The target is the LPS export ABC transporter periplasmic protein LptC from Candidatus Ornithospirochaeta.

Target sequence: MRKLLLIALSLLLITSCSFRSGDEESHEKAVLPDIILENADYTLGQRDENPIYINSTRMTFFSHDHKAIVENISFTSYNDDGSIAVEGSAGHGEIDTDSRTMNLSGGVSLKASSGDMMIEAESLIFDSENGEIEADGNVRVSSEDGVFAGTGFRGDLLEEVYAFRTITEGVFEL

Starting minibinder: MKLLVPKDGETDQKAFLKKLLKKLEEKEKKGDIDFAVEEDDDGNLEIEIESKSGKTLVIREDDDDYLTIYPRKQ

Predicted complex (target, then binder):
């Protein structure tokens, strides 16, 4: 009985140490930027075949977190033939430099050359590697097929497909 | 040609699609479009709309309560 109690107490102490070490280090690492650029030109995804060329008035890197904060961003990607594939702008953005995911806000506009498609929202998430867009708020999509607005948006710029959970207004161009 | 989506701000997808189908029937009776509706085994609708110019648009009920929109390419 006493030996089982001592073993159980030792097991609790080991669990405590593991918990403390992991959580506290993660929380304390995220505070300081290491690079601030003004009137920045930056290329995202240099190792991939489809880099994104970014301009912003202010770009703040948190390299430890693989993150950049951008103000007044514009960006462009190109097809293999040198034509523009996607171009966009936003007032503010948070970029994961590893995944190439952009969390954009402050008035977002995306234009894809495929289907002459334009997507407008207050905020959205752009997965630039896969050409995928998500937004929970109101989105307006303009294309050769019409103009649609709604919420719960998903778009695939490569497949030229988009979906809404709710369509609130629109016009089909037939 | 422009076809207006029902304006009532309908949040129920089934009610929205019902109103859309009524509008498509009116346009088809006038000879402005052709359309077809198919239903899968789960009751999900696919609506294919063809204009006089031959332009085709598909609207489909999809998984996770999405309405998916795409052109059908020739």
């Amino acid at each position: 009985m006493r030996k089982l109690l001592l073993i159980a107490l030792s097991l609790l102490l080991i669990t405590s140490c593991s918990f403390r070490s992991g959580d506290e280090e993660s929380h304390e690492k995220a505070v300081l930027p290491d690079i601030i650029l003004e009137n920045a030109d930056y290329t995202l995804g240099q190792r991939d075949e489809n880099p994104i060329y970014i301009n912003s008035t202010r770009m703040t890197f948190f390299s430890h977190d693989h993150k950049a904060i951008v103000e007044n961003i514009s960006f462009t990607s190109y097809n293999d033939d040198g034509s523009i594939a996607v171009e966009g702008s936003a007032g503010h953005g948070e970029i994961d430099t590893d995944s190439r995911t952009m969390n954009l806000s402050g008035g977002v506009s995306l234009k894809a050359s495929s289907g002459d498609m334009m997507i407008e929202a207050e905020s959205l998430i752009f997965d630039s590697e896969n050409g995928e867009i998500e937004a929970d708020g109101n989105v307006r999509v303009s294309s050769e097929d019409g103009v649609f607005a709604g919420t719960g948006f998903r778009g695939d710029l490569l497949e030229e497909v988009y979906a809404f959970r709710t369509i609130t207004e629109g016009v089909f161009e037939l | 040609m422009k076809l207006l989506v029902p304006k009532d701000g309908e949040t129920d997808q089934k009610a929205f699609l019902k109103k859309l189908l009524k509008k498509l029937e009116e346009k088809e009776k006038k000879g402005d479009i052709d359309f077809a509706v198919e239903e899968d085994d789960d009751g999900n609708l696919e609506i294919e709309i063809e204009s006089k110019s031959g332009k085709t648009l598909v609207i489909r009920e999809d998984d996770d309560d999405y309405l998916t929109i795409y052109p059908r390419k020739q």

Every structure and effect on binding below is a computed estimate, presumably reasonable but never measured.

## Round 1

Does K55Q + D64E in the binder favour binding or disfavour it?

Prediction: It strongly disfavours it, so the starting design remains the baseline. Binder K55 makes a salt bridge with target D145 and hydrogen bonds to the target backbone at E144 and E173, while the backbone of binder D64 bonds to target R165. The variant cannot be placed reliably, so its contacts cannot explain the loss.

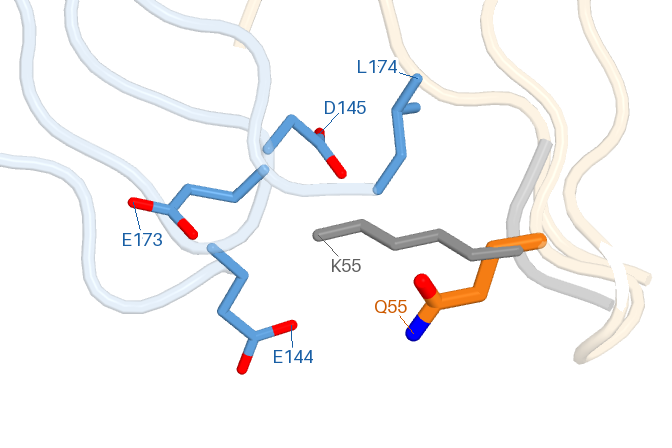
K55Q overlaid on the baseline's pose near target E144, D145, E173 and L174, with the old side chain gray, the new one orange and target residues blue. Here and below, any dashes link polar atoms that lie close in one sampled model; only those that persist from model to model count as bonds in the text.

## Round 2

Will the target be bound less tightly after V5L + I59V?

Prediction: No, about equally tightly, and the baseline stays. Binder L5 loses valine's contact with target F148 but keeps the backbone bond to G170. Both new side chains still meet target F172, which seems to tolerate modest resizing of its hydrophobic partners.

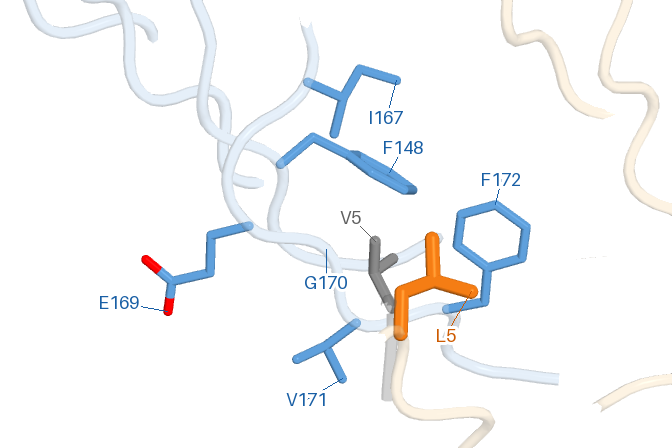
V5L beside target F148, G170 and F172.

## Round 3

What does K27A + S51T do to the interaction with the target?

Prediction: It tightens the interaction, and both changes enter the baseline. On the binder's third strand, S51 rests against target L174, whereas T51 hydrogen-bonds to target D145. Threonine's branched side chain suits a strand and may hold the hydroxyl toward that carboxylate. Binder K2 also gains a salt bridge with target E173. Helix position 27 has no lasting target contact either way, but could contribute indirectly.

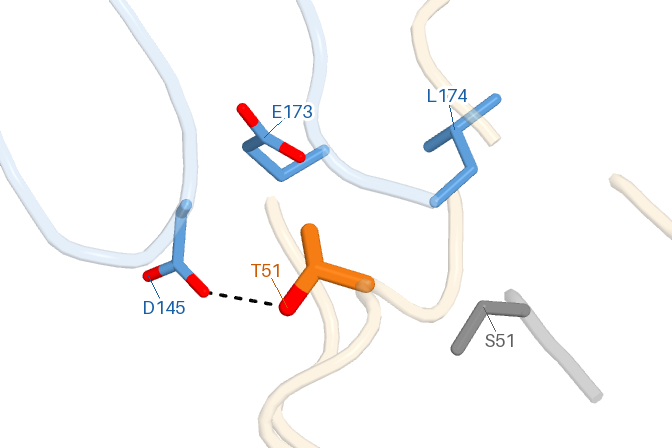
S51T near target D145, E173 and L174, with the old binder overlaid on the new pose.

## Round 4

Does L3A + Q13P favour binding or disfavour it?

Prediction: It favours it, and both changes carry forward. On the binder's first strand, A3 gives up leucine's packing against target F172 and L174 but keeps the backbone bond to F172. In the helix, Q13 only grazes target R165, while P13 settles against R165 and I167. Nearby, binder T11 gains a backbone bond with target I167. Proline's rigidity may organise this stretch, though neither change is tested alone.

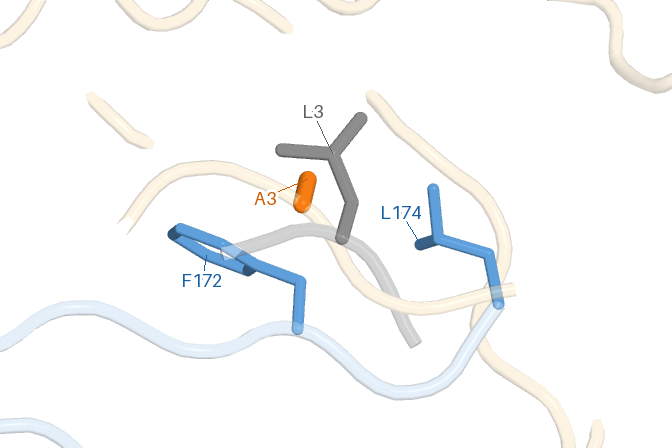
L3A beside target F172 and L174.

## Round 5

Will the target be bound less tightly after E25D + Y66F?

Prediction: No, about as tightly, so neither change is kept. Binder helix position 25 stays out of the interface. On the fifth strand, F66 covers target R154, A163, F164 and R165 as tyrosine does, suggesting that the hydroxyl is dispensable.

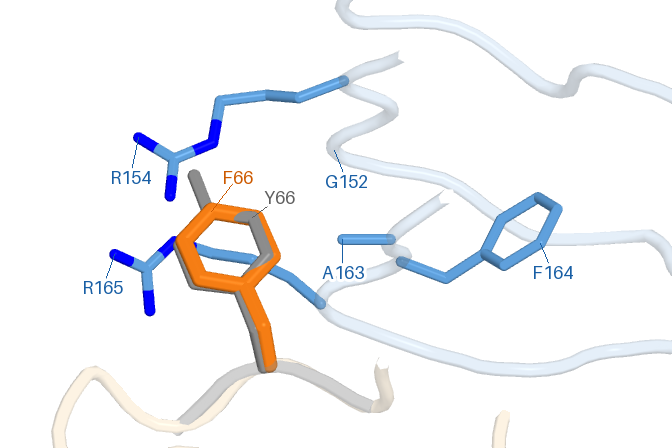
Y66F beside target R154, A163, F164 and R165.

## Round 6

What does P13N + L20Y do to the interaction?

Prediction: It loosens it greatly, and the baseline stands. In the binder helix, N13 trades proline's packing for hydrogen bonds to the target backbone at R165 and I167. Binder Y20 extends leucine's contact with target F172 to F148 and G170. The binder shifts, however, and its M1 loses a backbone bond to target L174 and its K2 the salt bridge to target E173. The new contacts may come at the expense of the first strand's alignment.

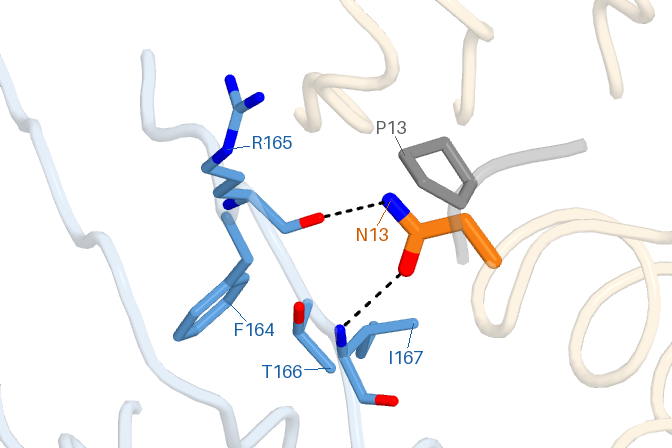
P13N beside target R165, T166 and I167.

## Round 7

Is binding favoured or disfavoured by E10R + L67F?

Prediction: It is strongly disfavoured, and both changes are dropped. Reversing the charge at binder loop position 10 leaves little contact with target T166. Binder F67 keeps leucine's backbone bond to target F164 and its contact with I167, but I167 loses its bond to binder T11 and its packing with binder P13. The larger ring may crowd this spot, or arginine may disturb the loop.

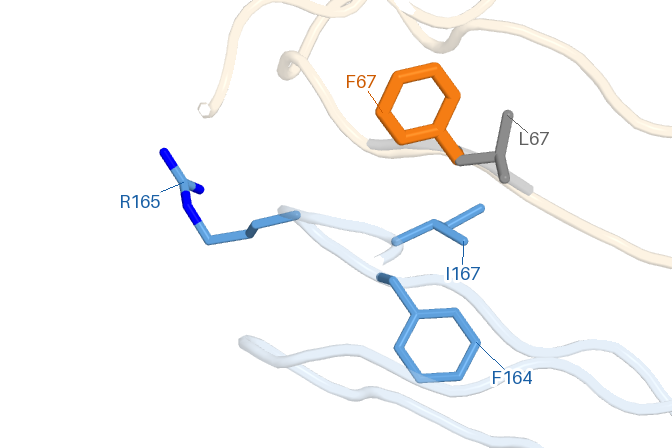
L67F beside target F164, R165 and I167.

## Round 8

Will the target be held less tightly after K52R + K55L?

Prediction: No, about equally tightly, leaving the baseline unchanged. Binder R52 keeps its loop's backbone bond to target E173, adds a salt bridge to it and reaches L174. Binder L55 touches target D145 but cannot form lysine's salt bridge. The gain and loss may cancel, or neither may matter much.

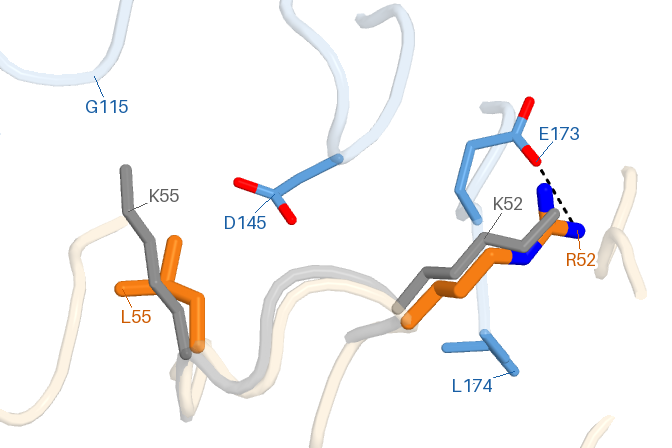
K52R + K55L near target D145, E173 and L174.

## Round 9

How does E10Q + T68R affect the interaction?

Prediction: Not notably; the interaction holds, as does the baseline. Binder Q10 only skims target T166, where glutamate sits closer. On the fifth strand, R68 makes firmer contact than threonine with target A163, to no evident net benefit.

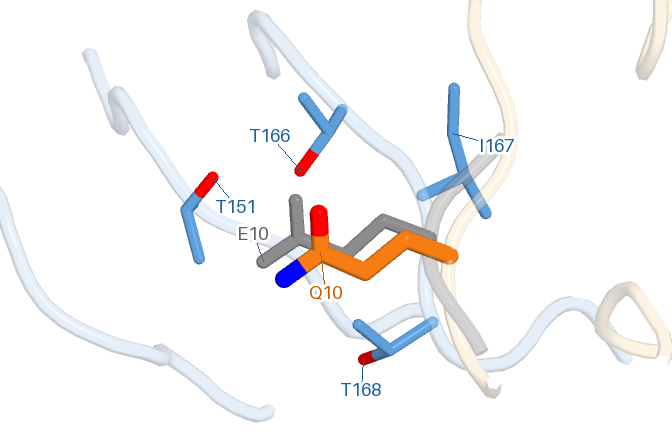
E10Q near target T166, I167 and T168.

## Round 10

Does L57F + P71A favour binding or disfavour it?

Prediction: It disfavours it, so the baseline stays. Binder L57 lightly contacts target D145, F148 and F172, whereas F57 leans on D145, a charged and probably poor partner for the ring. Binder A71 loses most of proline's contact with target E160, and binder F16 parts from target F172. Either change could be responsible.

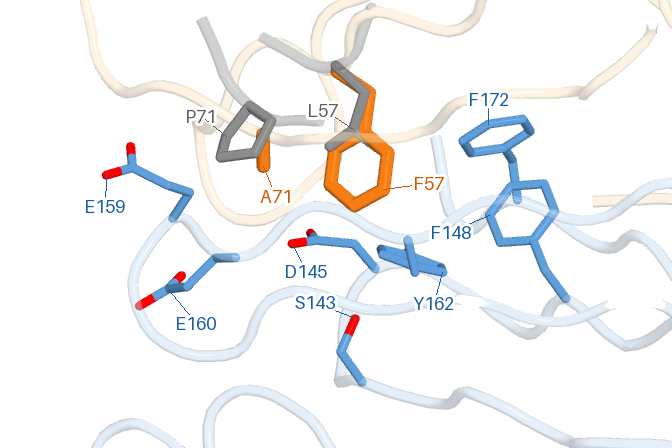
L57F + P71A among target D145, F148, E160 and F172.

## Round 11

Will the target be bound less tightly after D64R + T68M?

Prediction: No, about as tightly, and neither change is adopted. Binder loop position 64 loses its backbone bond to target R165, while binder M68 sits closer than threonine to target A163. That bond appears expendable, at least in this pairing.

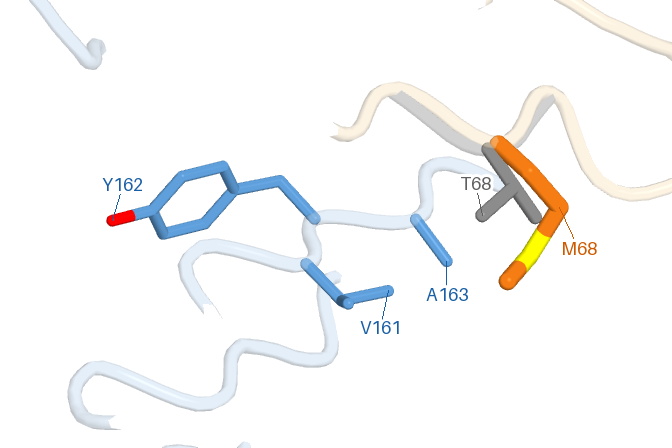
T68M beside target V161, Y162 and A163.

## Round 12

What does I69Y + Y70R do to the interaction?

Prediction: It loosens it greatly, and the baseline is retained. On the binder's fifth strand, Y69 keeps the contact with target F148 and the backbone bond to Y162, adding packing against Y162. Binder R70 touches target V161, as tyrosine does. These contacts do not explain the loss. Perhaps extra bulk at 69 or charge at 70 suits this hydrophobic patch poorly.

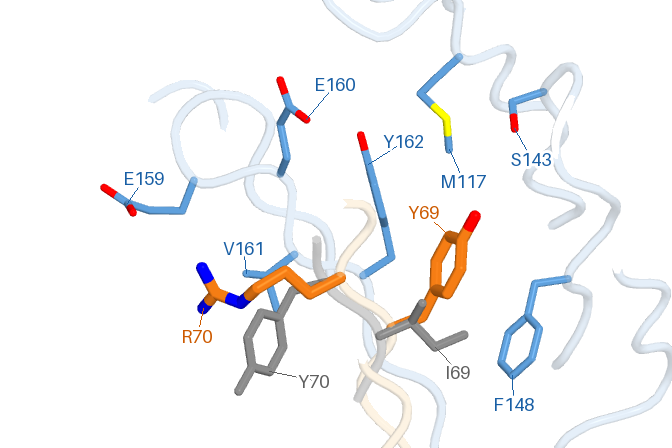
I69Y + Y70R near target F148, V161 and Y162.

## Round 13

Is binding favoured or disfavoured by G9H + E10Q?

Prediction: Neither, it seems, so the baseline stays. In the binder loop, H9 brushes target I167 and T168 just as glycine does, and Q10 again eases away from target T166. Both positions look peripheral.

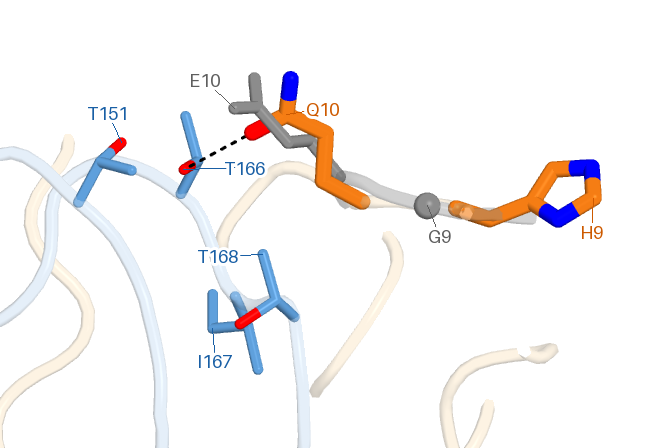
G9H + E10Q near target T166, I167 and T168.

## Round 14

Will the target be held less tightly after K2Y + D65W?

Prediction: Yes, far less tightly, and both changes are discarded. Binder K2 lies against target V171 and pairs with the charge of E173, whereas Y2 takes a backbone bond to F172 and touches L174. Binder position 65 moves from light contact with target F164 and R165 to a backbone bond with I167. As the pose shifts, binder M1, V5 and T11 lose their backbone bonds to the target, suggesting that the paired strands have slipped out of register.

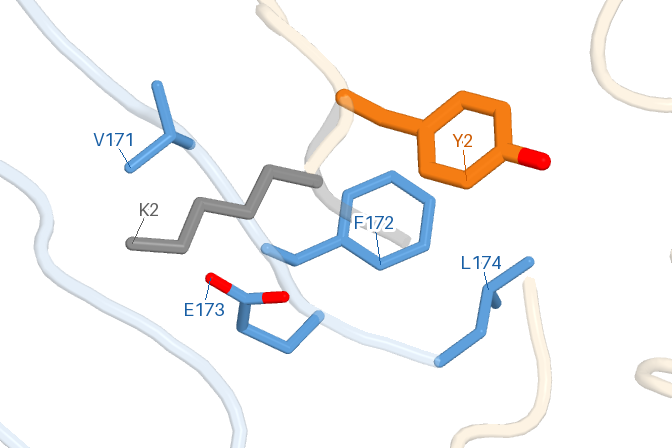
K2Y beside target V171, F172, E173 and L174.

## Round 15

What does P6L + Y66M do to the interaction?

Prediction: It tightens it, and both changes join the baseline. Binder P6 hardly reaches target G170, but L6 forms a backbone bond with it and nestles against I167 and T168. Leucine has the backbone NH that proline lacks, which plausibly extends the strand pairing. Binder M66 contacts the same target residues as tyrosine, and its share of the gain cannot be separated.

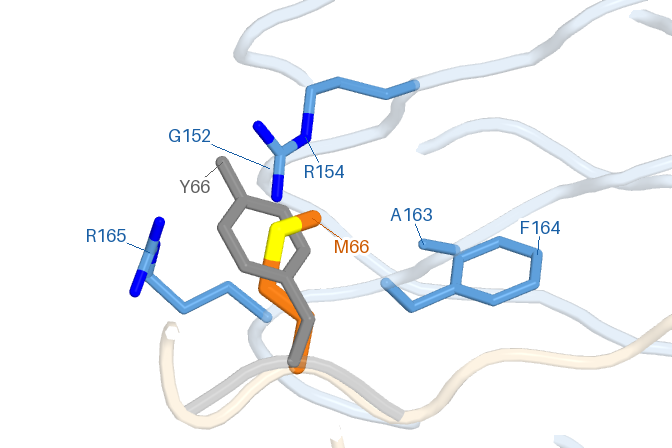
Y66M beside target R154, A163, F164 and R165.

## What the target wants

The best design overall carries L3A + P6L + Q13P + K27A + S51T + Y66M. It is predicted to bind far better than the start, with a confidently modelled interface.

Final sequence: MKALVLKDGETDPKAFLKKLLKKLEEAEKKGDIDFAVEEDDDGNLEIEIETKSGKTLVIREDDDDMLTIYPRKQ

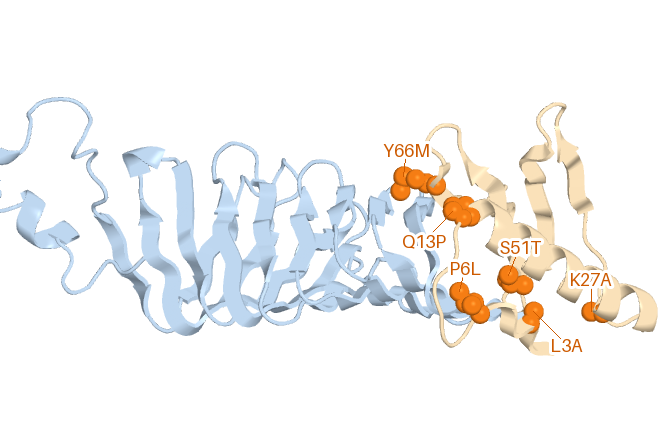
The final complex, with the target pale blue, the binder pale orange and side chains that differ from the start as orange spheres.

The predictions favour a binder that pairs backbone to backbone with the target's strands. Binder positions 1, 3, 5 and 6 follow target G170 to L174, while binder T11, L67 and I69 bond to target I167, F164 and Y162 respectively. Alanine suffices at 3, and the best design has leucine at 6 and proline at 13.

Hydrophobic binder residues V5, F16, L20, I49 and I59 surround target F172, and position 66 accepts methionine or an aromatic ring. Polar partners complete the interface: binder T51, S53 and K55 for target D145, binder K2 and K52 for target E173, and binder D62 and D64 for target R154.

Because all changes come in pairs, the cautions are tentative. The predictions argue against introducing aromatic bulk at binder positions 2, 20, 57, 65, 67 and 69, and against gaining local contacts at the cost of the existing strand pairing.